The target is a putative AMP-dependent CoA ligase from hard ticks (Ixodidae), or possibly one domain of it.

Target sequence: MFYVVDRMKEMIKCMDQQVAPAELEDLLLKHEAVKEVSVAGVPHPEHGEAARAFVVLFNGSSGDESLKTRLLKLVADESSPHKHLHGGLEFVPSIPKSDTGKNLRRALRDAFVKNSVQR

Starting binder: PSPEARSHVEYILKAYRRGGKAALARILRFYSEEILEELLSQLPPGEERRELARIIRDHREYLREERRRRQ

Modelled complex:
Amino acid sequence: MFYVVDRMKEMIKCMDQQVAPAELEDLLLKHEAVKEVSVAGVPHPEHGEAARAFVVLFNGSSGDESLKTRLLKLVADESSPHKHLHGGLEFVPSIPKSDTGKNLRRALRDAFVKNSVQR
Amino acid sequence: PSPEARSHVEYILKAYRRGGKAALARILRFYSEEILEELLSQLPPGEERRELARIIRDHREYLREERRRRQ
Repeated sequence: MFYVVDRMKEMIKCMDQQVAPAELEDLLLKHEAVKEVSVAGVPHPEHGEAARAFVVLFNGSSGDESLKTRLLKLVADESSPHKHLHGGLEFVPSIPKSDTGKNLRRALRDAFVKNSVQR
Repeated sequence: PSPEARSHVEYILKAYRRGGKAALARILRFYSEEILEELLSQLPPGEERRELARIIRDHREYLREERRRRQ
């Protein structure tokens, strides 16, 4: 299947199991406060790699800890443990896009790693 | 180094100690050479710093070998 080959390079490997970013993105988009989301794999000390969500809220919504907790729970309630957001969730002003409008998940991961290294 | 930078160093060293050169592809997935050099610059002289320097050298060798395979 040619679709599977294209998606393999975007797959997250958590607890030695595959996680499709799009599945987690679709779950999070069900929440009324979520305008846009991208899920990327980040390094994780226990699991090797884990899913982290980068969420854009609709204007006027506040990204407080209560909303973050509810979004983390939404994913946990709807998915198997390896698909949980063990890499966390953060609110961002925008999701970087390619010239064709595709999410640049690598850019999000690279920025996350760089910021945590450089403070 | 910060707790966050320390965590990245510990991840990298653990991965390399467990898998050696076989772990380089996974380390490369998350850490560019620029980021590895930044982490190296934050470590005091000692065993961990020497080990990370070795990983950076092996990373460069891995890239040269990968380029040859893709010819």

All structures here were modeled, and every effect on binding is a prediction drawn from them, not a measurement.

## Candidate 1: Y31F and L39M

The binder's loop residue Y31 rested against the target's P43 and V113, while L39, in the binder's third helix, touched V117. Together, Y31F and L39M were predicted to weaken binding greatly, so the starting design remained the template, the best design so far. No reliable pose emerged. Losing the tyrosine hydroxyl or swapping branched leucine for flexible methionine could each have been responsible.

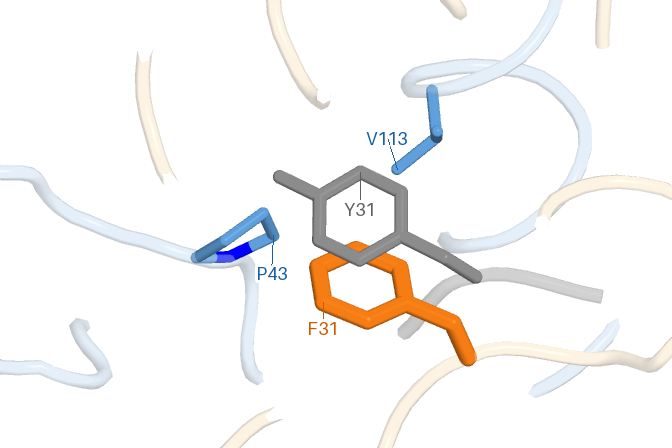
Y31F in orange over the old side chain in gray, with target P43 and V113 in blue, overlaid on the template's pose. In every panel, a dashed line is a polar contact in that particular model; the text follows the consensus of the predictions, so the two can differ.

## Candidate 2: K14R and F30H

In the binder's first helix, K14 only grazed the target's P45, whereas F30, in its second helix, lay against V42, P43, E49 and R109. K14R with F30H was computed to be highly unfavorable and was dropped. The binder's placement became uncertain. A polar histidine may suit the greasy V42 and P43 poorly, though K14R could have contributed.

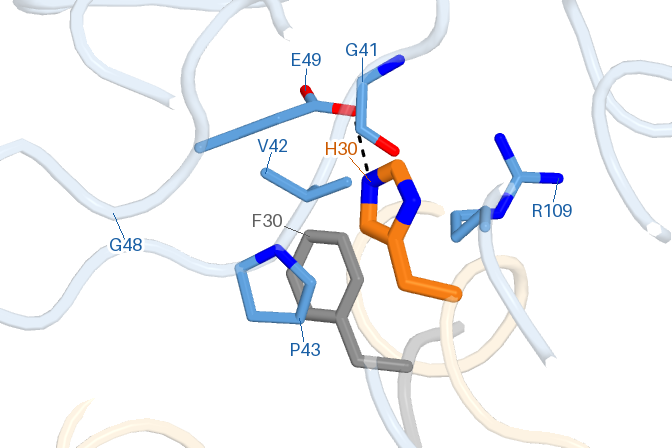
F30H among target V42, P43, E49 and R109.

## Candidate 3: H8T

H8, in the binder's first helix, touched V113 and V117 and hydrogen-bonded to S116, all on one target helix. H8T was predicted to weaken binding sharply and was not kept. The model found no convincing pose. Threonine can form hydrogen bonds, but it was probably too short to replace the ring's contacts.

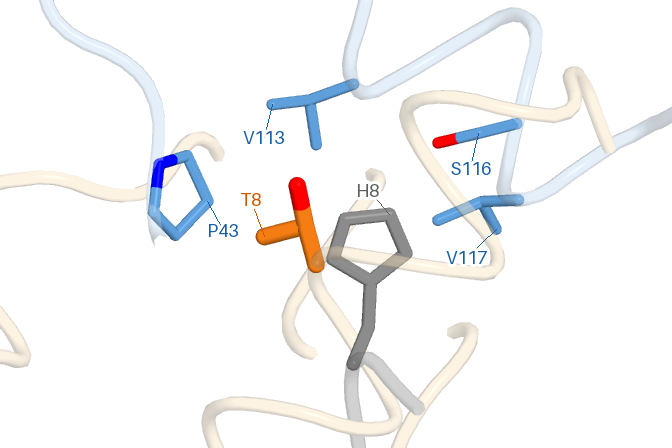
H8T near target V113, S116 and V117, overlaid on the template's pose.

## Candidate 4: H8Q and F30Y

H8Q changed the histidine facing the target's V113, S116 and V117, and F30Y added a hydroxyl to the ring beside V42 and P43. The pair was rejected as strongly unfavorable in the computation. Without a dependable pose, either explanation stayed open: glutamine lacks histidine's flat ring, and the new hydroxyl may have lacked room.

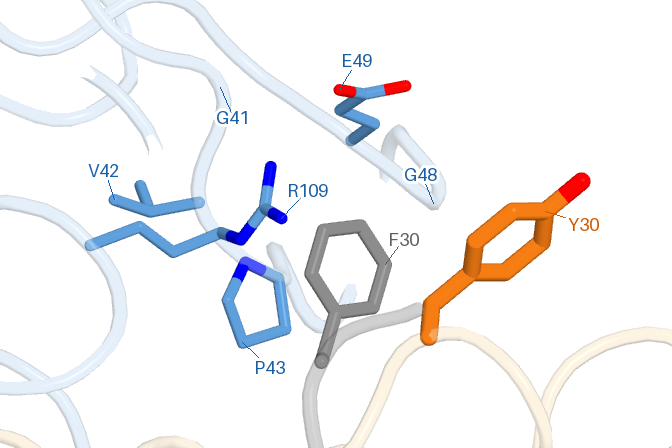
F30Y near target V42, P43, E49 and R109, overlaid on the template's pose.

## Candidate 5: L39F and Q42Y

L39F and Q42Y put aromatic rings into the binder's third helix, where L39 had touched the target's V117 and Q42 had hydrogen-bonded to its backbone. Predicted binding weakened a great deal, and the template stood. No clear pose was found, perhaps because the rings crowded V117 or the hydrogen bond was lost.

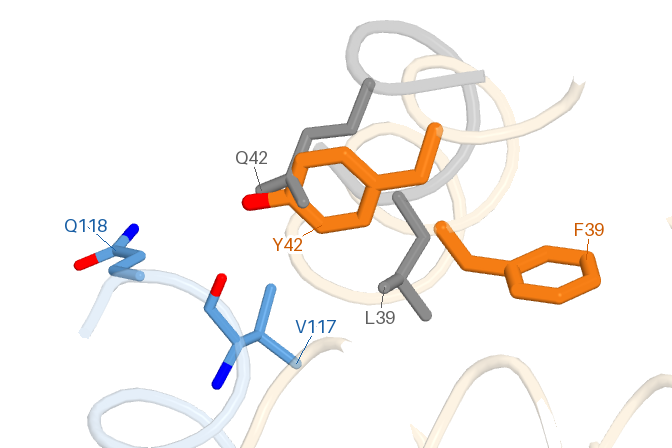
Q42Y and L39F beside target V117 and Q118, overlaid on the template's pose.

## Candidate 6: H8T and F30Y

This candidate combined H8T, facing the target's V113, S116 and V117, with F30Y, facing V42, P43, E49 and R109. It was computed to be very unfavorable and was discarded. Its pose was unresolved. Since H8T had done the same alone, this revealed little about tyrosine at position 30.

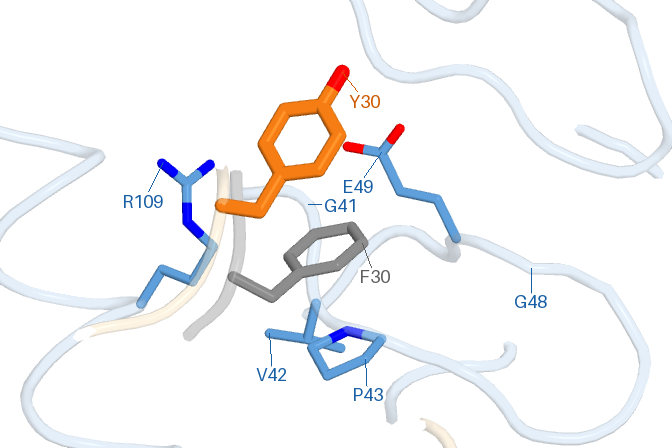
F30Y beside target V42, P43, E49 and R109, overlaid on the template's pose.

## Candidate 7: H8V

H8V offered a purely hydrophobic side chain where histidine had met the target's V113 and V117 and bonded to S116. A large weakening of binding was predicted, leaving the template unchanged. Again the binder could not be placed reliably. Valine and threonine are both short and branched near the backbone, so both probably lacked reach, and neither favors a helix.

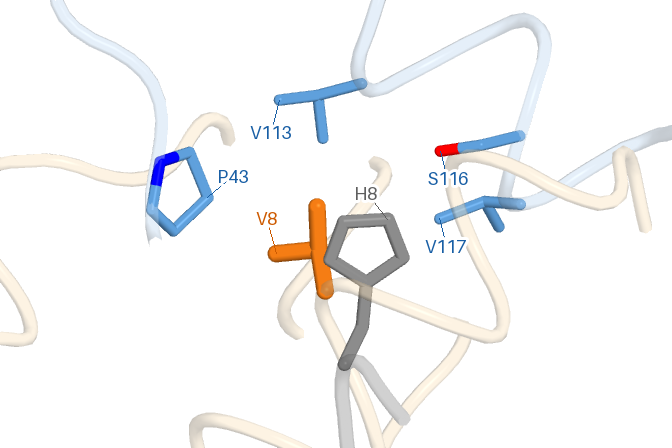
H8V near target V113, S116 and V117, overlaid on the template's pose.

## Candidate 8: E4Y and E38R

The binder's E4, in its first helix, leaned on the target's S116, and E38, in its third, on V117. E4Y with E38R was computed to be deeply unfavorable and was set aside. No trustworthy pose remained to show whether the bulky ring or the charge reversal mattered more.

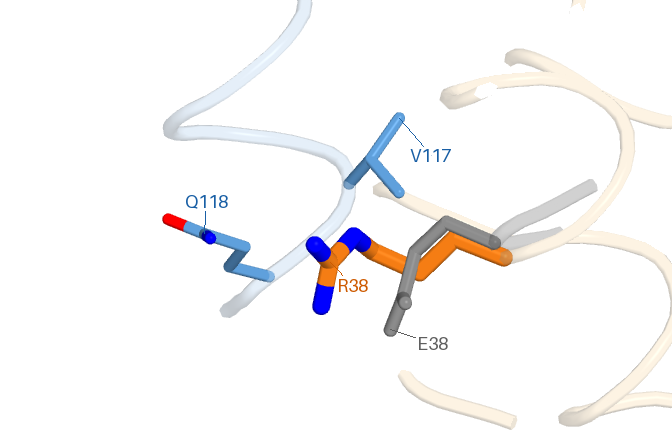
E38R beside target V117 and Q118.

## Candidate 9: F30V

F30V shrank the binder side chain that spanned the target's V42, P43, E49 and R109. This single edit was predicted to weaken binding substantially and was not carried forward.

V30 still reached P43, E49 and R109, but not V42. The binder's H8 traded V113 for P43, its Y11 lost P43, and its I35 picked up V113. The large ring apparently both filled this site and positioned the neighboring contacts.

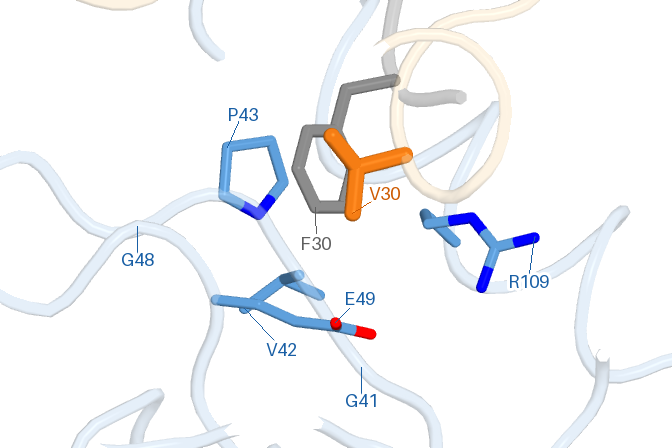
F30V among target V42, P43, E49 and R109.

## Candidate 10: A23S and E38R

A23S changed a residue in the binder's second helix with no steady target contact, and E38R replaced the glutamate against the target's V117. The combination was predicted to strengthen binding and became the new template.

S23 made no lasting contact either, R38 only brushed K114 and Q118, and the binder's E10 now rested on P45. These small shifts did not clearly explain the gain, and neither edit could be credited alone. The result did suggest that E4Y was the likelier problem in candidate 8.

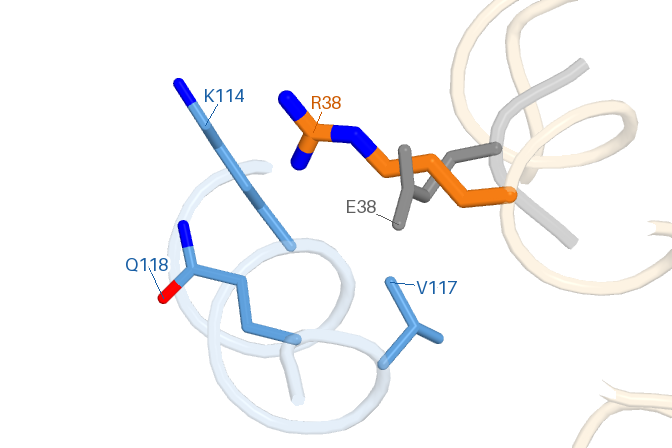
E38R near target K114, V117 and Q118.

## Candidate 11: S7F and Y11Q

In the template's first helix, S7 scarcely reached the target's P45, while Y11 lay across P43, H44, P45 and G48. S7F with Y11Q was computed to be severely unfavorable, and neither was kept. The pose became uncertain. Aromatic rings pack well against proline, so glutamine may have given up useful surface, although F7 might also have crowded the site.

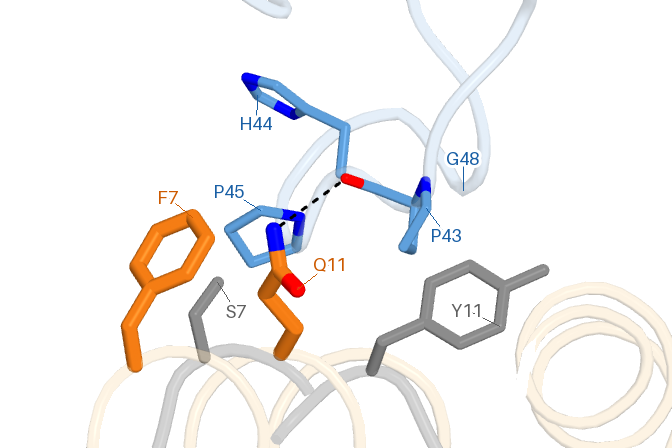
Y11Q and S7F near target P43, H44, P45 and G48.

## Candidate 12: Y11F and Q42M

Y11F removed the hydroxyl from the binder's ring on the target's P43, H44, P45 and G48. Q42M replaced the amide bonded to the backbone of V117. The edits were predicted to weaken binding considerably and were dropped.

F11 kept only P43 and G48, and M42 made just a glancing contact with V117. The binder also lost H8's contact with V113, E10's with P45, and K14's hydrogen bond to the P45 backbone. Both edits removed hydrogen-bonding groups, which may have helped hold the helices in place.

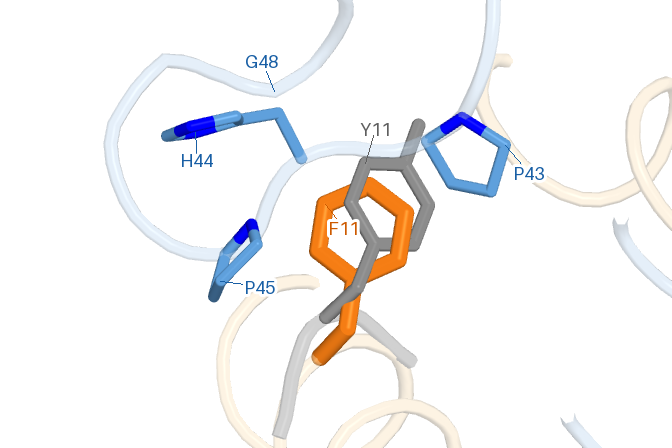
Y11F beside target P43, H44, P45 and G48.

## Candidate 13: H8M and L39F

The binder's H8 and L39 both touched the target's V117, with H8 also meeting V113 and S116. H8M with L39F came out as highly unfavorable in the computation, so the template stayed. No credible pose appeared. Methionine has length but cannot reproduce histidine's hydrogen bonding, and phenylalanine may have been too bulky.

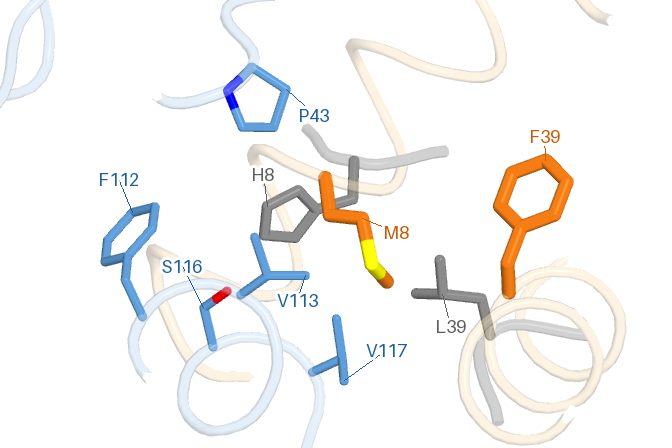
H8M and L39F near target V113, S116 and V117, overlaid on the template's pose.

## Candidate 14: R29Y and F30H

R29, in the binder's second helix, formed a salt bridge with the target's E49 and a backbone hydrogen bond to R109, whose like charge lay close by. F30 touched both, along with V42 and P43. R29Y with F30H was predicted to make binding far weaker and was rejected. The model settled on no pose. Any relief from charge repulsion may have been outweighed by losing the salt bridge, the phenyl ring or both.

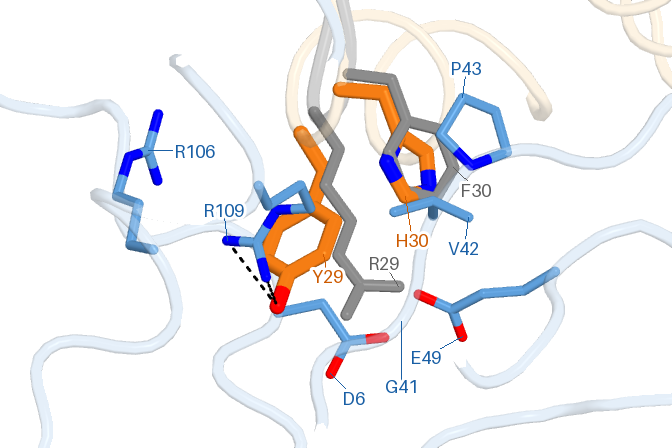
F30H and R29Y near target V42, P43, E49 and R109.

## Candidate 15: Y31W and Q42D

Y31W enlarged the binder's ring against the target's P43 and V113, and Q42D replaced the glutamine bonded to the V117 backbone. The computed effect was very unfavorable, and the template was retained. The pose was again in doubt. Tryptophan may not have fitted, and the shorter, charged aspartate cannot donate a hydrogen bond as glutamine can.

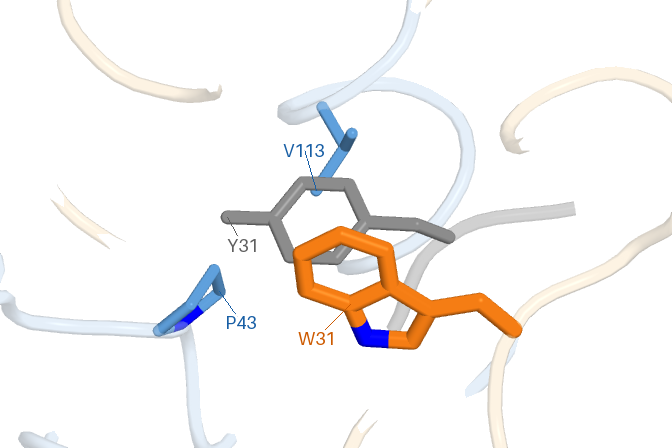
Y31W beside target P43 and V113, overlaid on the template's pose.

## Candidate 16: H59F

H59F changed a residue in the binder's fourth helix that had no steady contact with the target. It was computed to be favorable and joined the template.

F59 also stayed clear of the target. However, the binder's R26 gained a salt bridge with E49, and its R29 gained hydrogen bonds to the backbones of the target's K9 and M11. The effect was presumably indirect, perhaps through altered packing within the binder that repositioned its second helix.

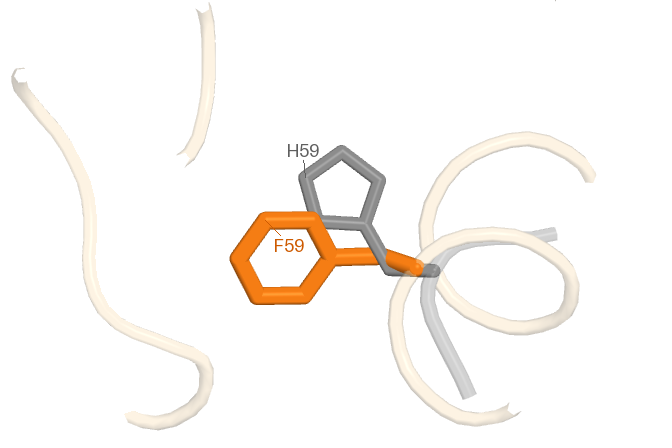
H59F, with no target residue close enough to be drawn.

## What this target wants

The best design was candidate 16, carrying A23S, E38R and H59F. It was predicted to bind more strongly than the start, with a confidently modeled interface.

Final binder: PSPEARSHVEYILKAYRRGGKASLARILRFYSEEILERLLSQLPPGEERRELARIIRDFREYLREERRRRQ

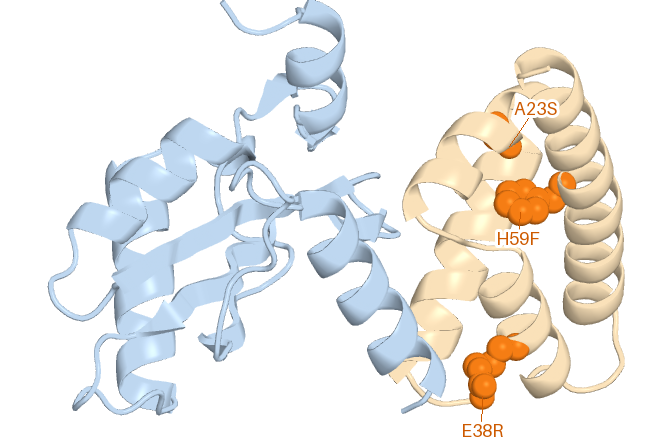
The final complex, with the target pale blue, the binder pale orange and the changed side chains as orange spheres.

The predictions favor histidine at binder position 8, touching the target's V113 and V117 while bonding to S116, and phenylalanine at 30, filling the site formed by V42, P43, E49 and R109. These had the clearest support, since short replacements at either position were predicted to weaken binding greatly on their own.

Evidence from paired edits also favors keeping the binder's Y11 and Y31 against the target's P43, L39 against V117, and Q42 as a hydrogen-bond partner for the V117 backbone. In the final model, the binder's R26 and R29 supplied positive charge opposite E49, and its R38 lay against V117 and Q118.

The predictions argue against shrinking the central rings and, less firmly, against adding aromatic bulk beside S116 and V117 or removing hydrogen-bonding groups. The computed gains came with that core intact, from edits at the rim of the interface or away from it.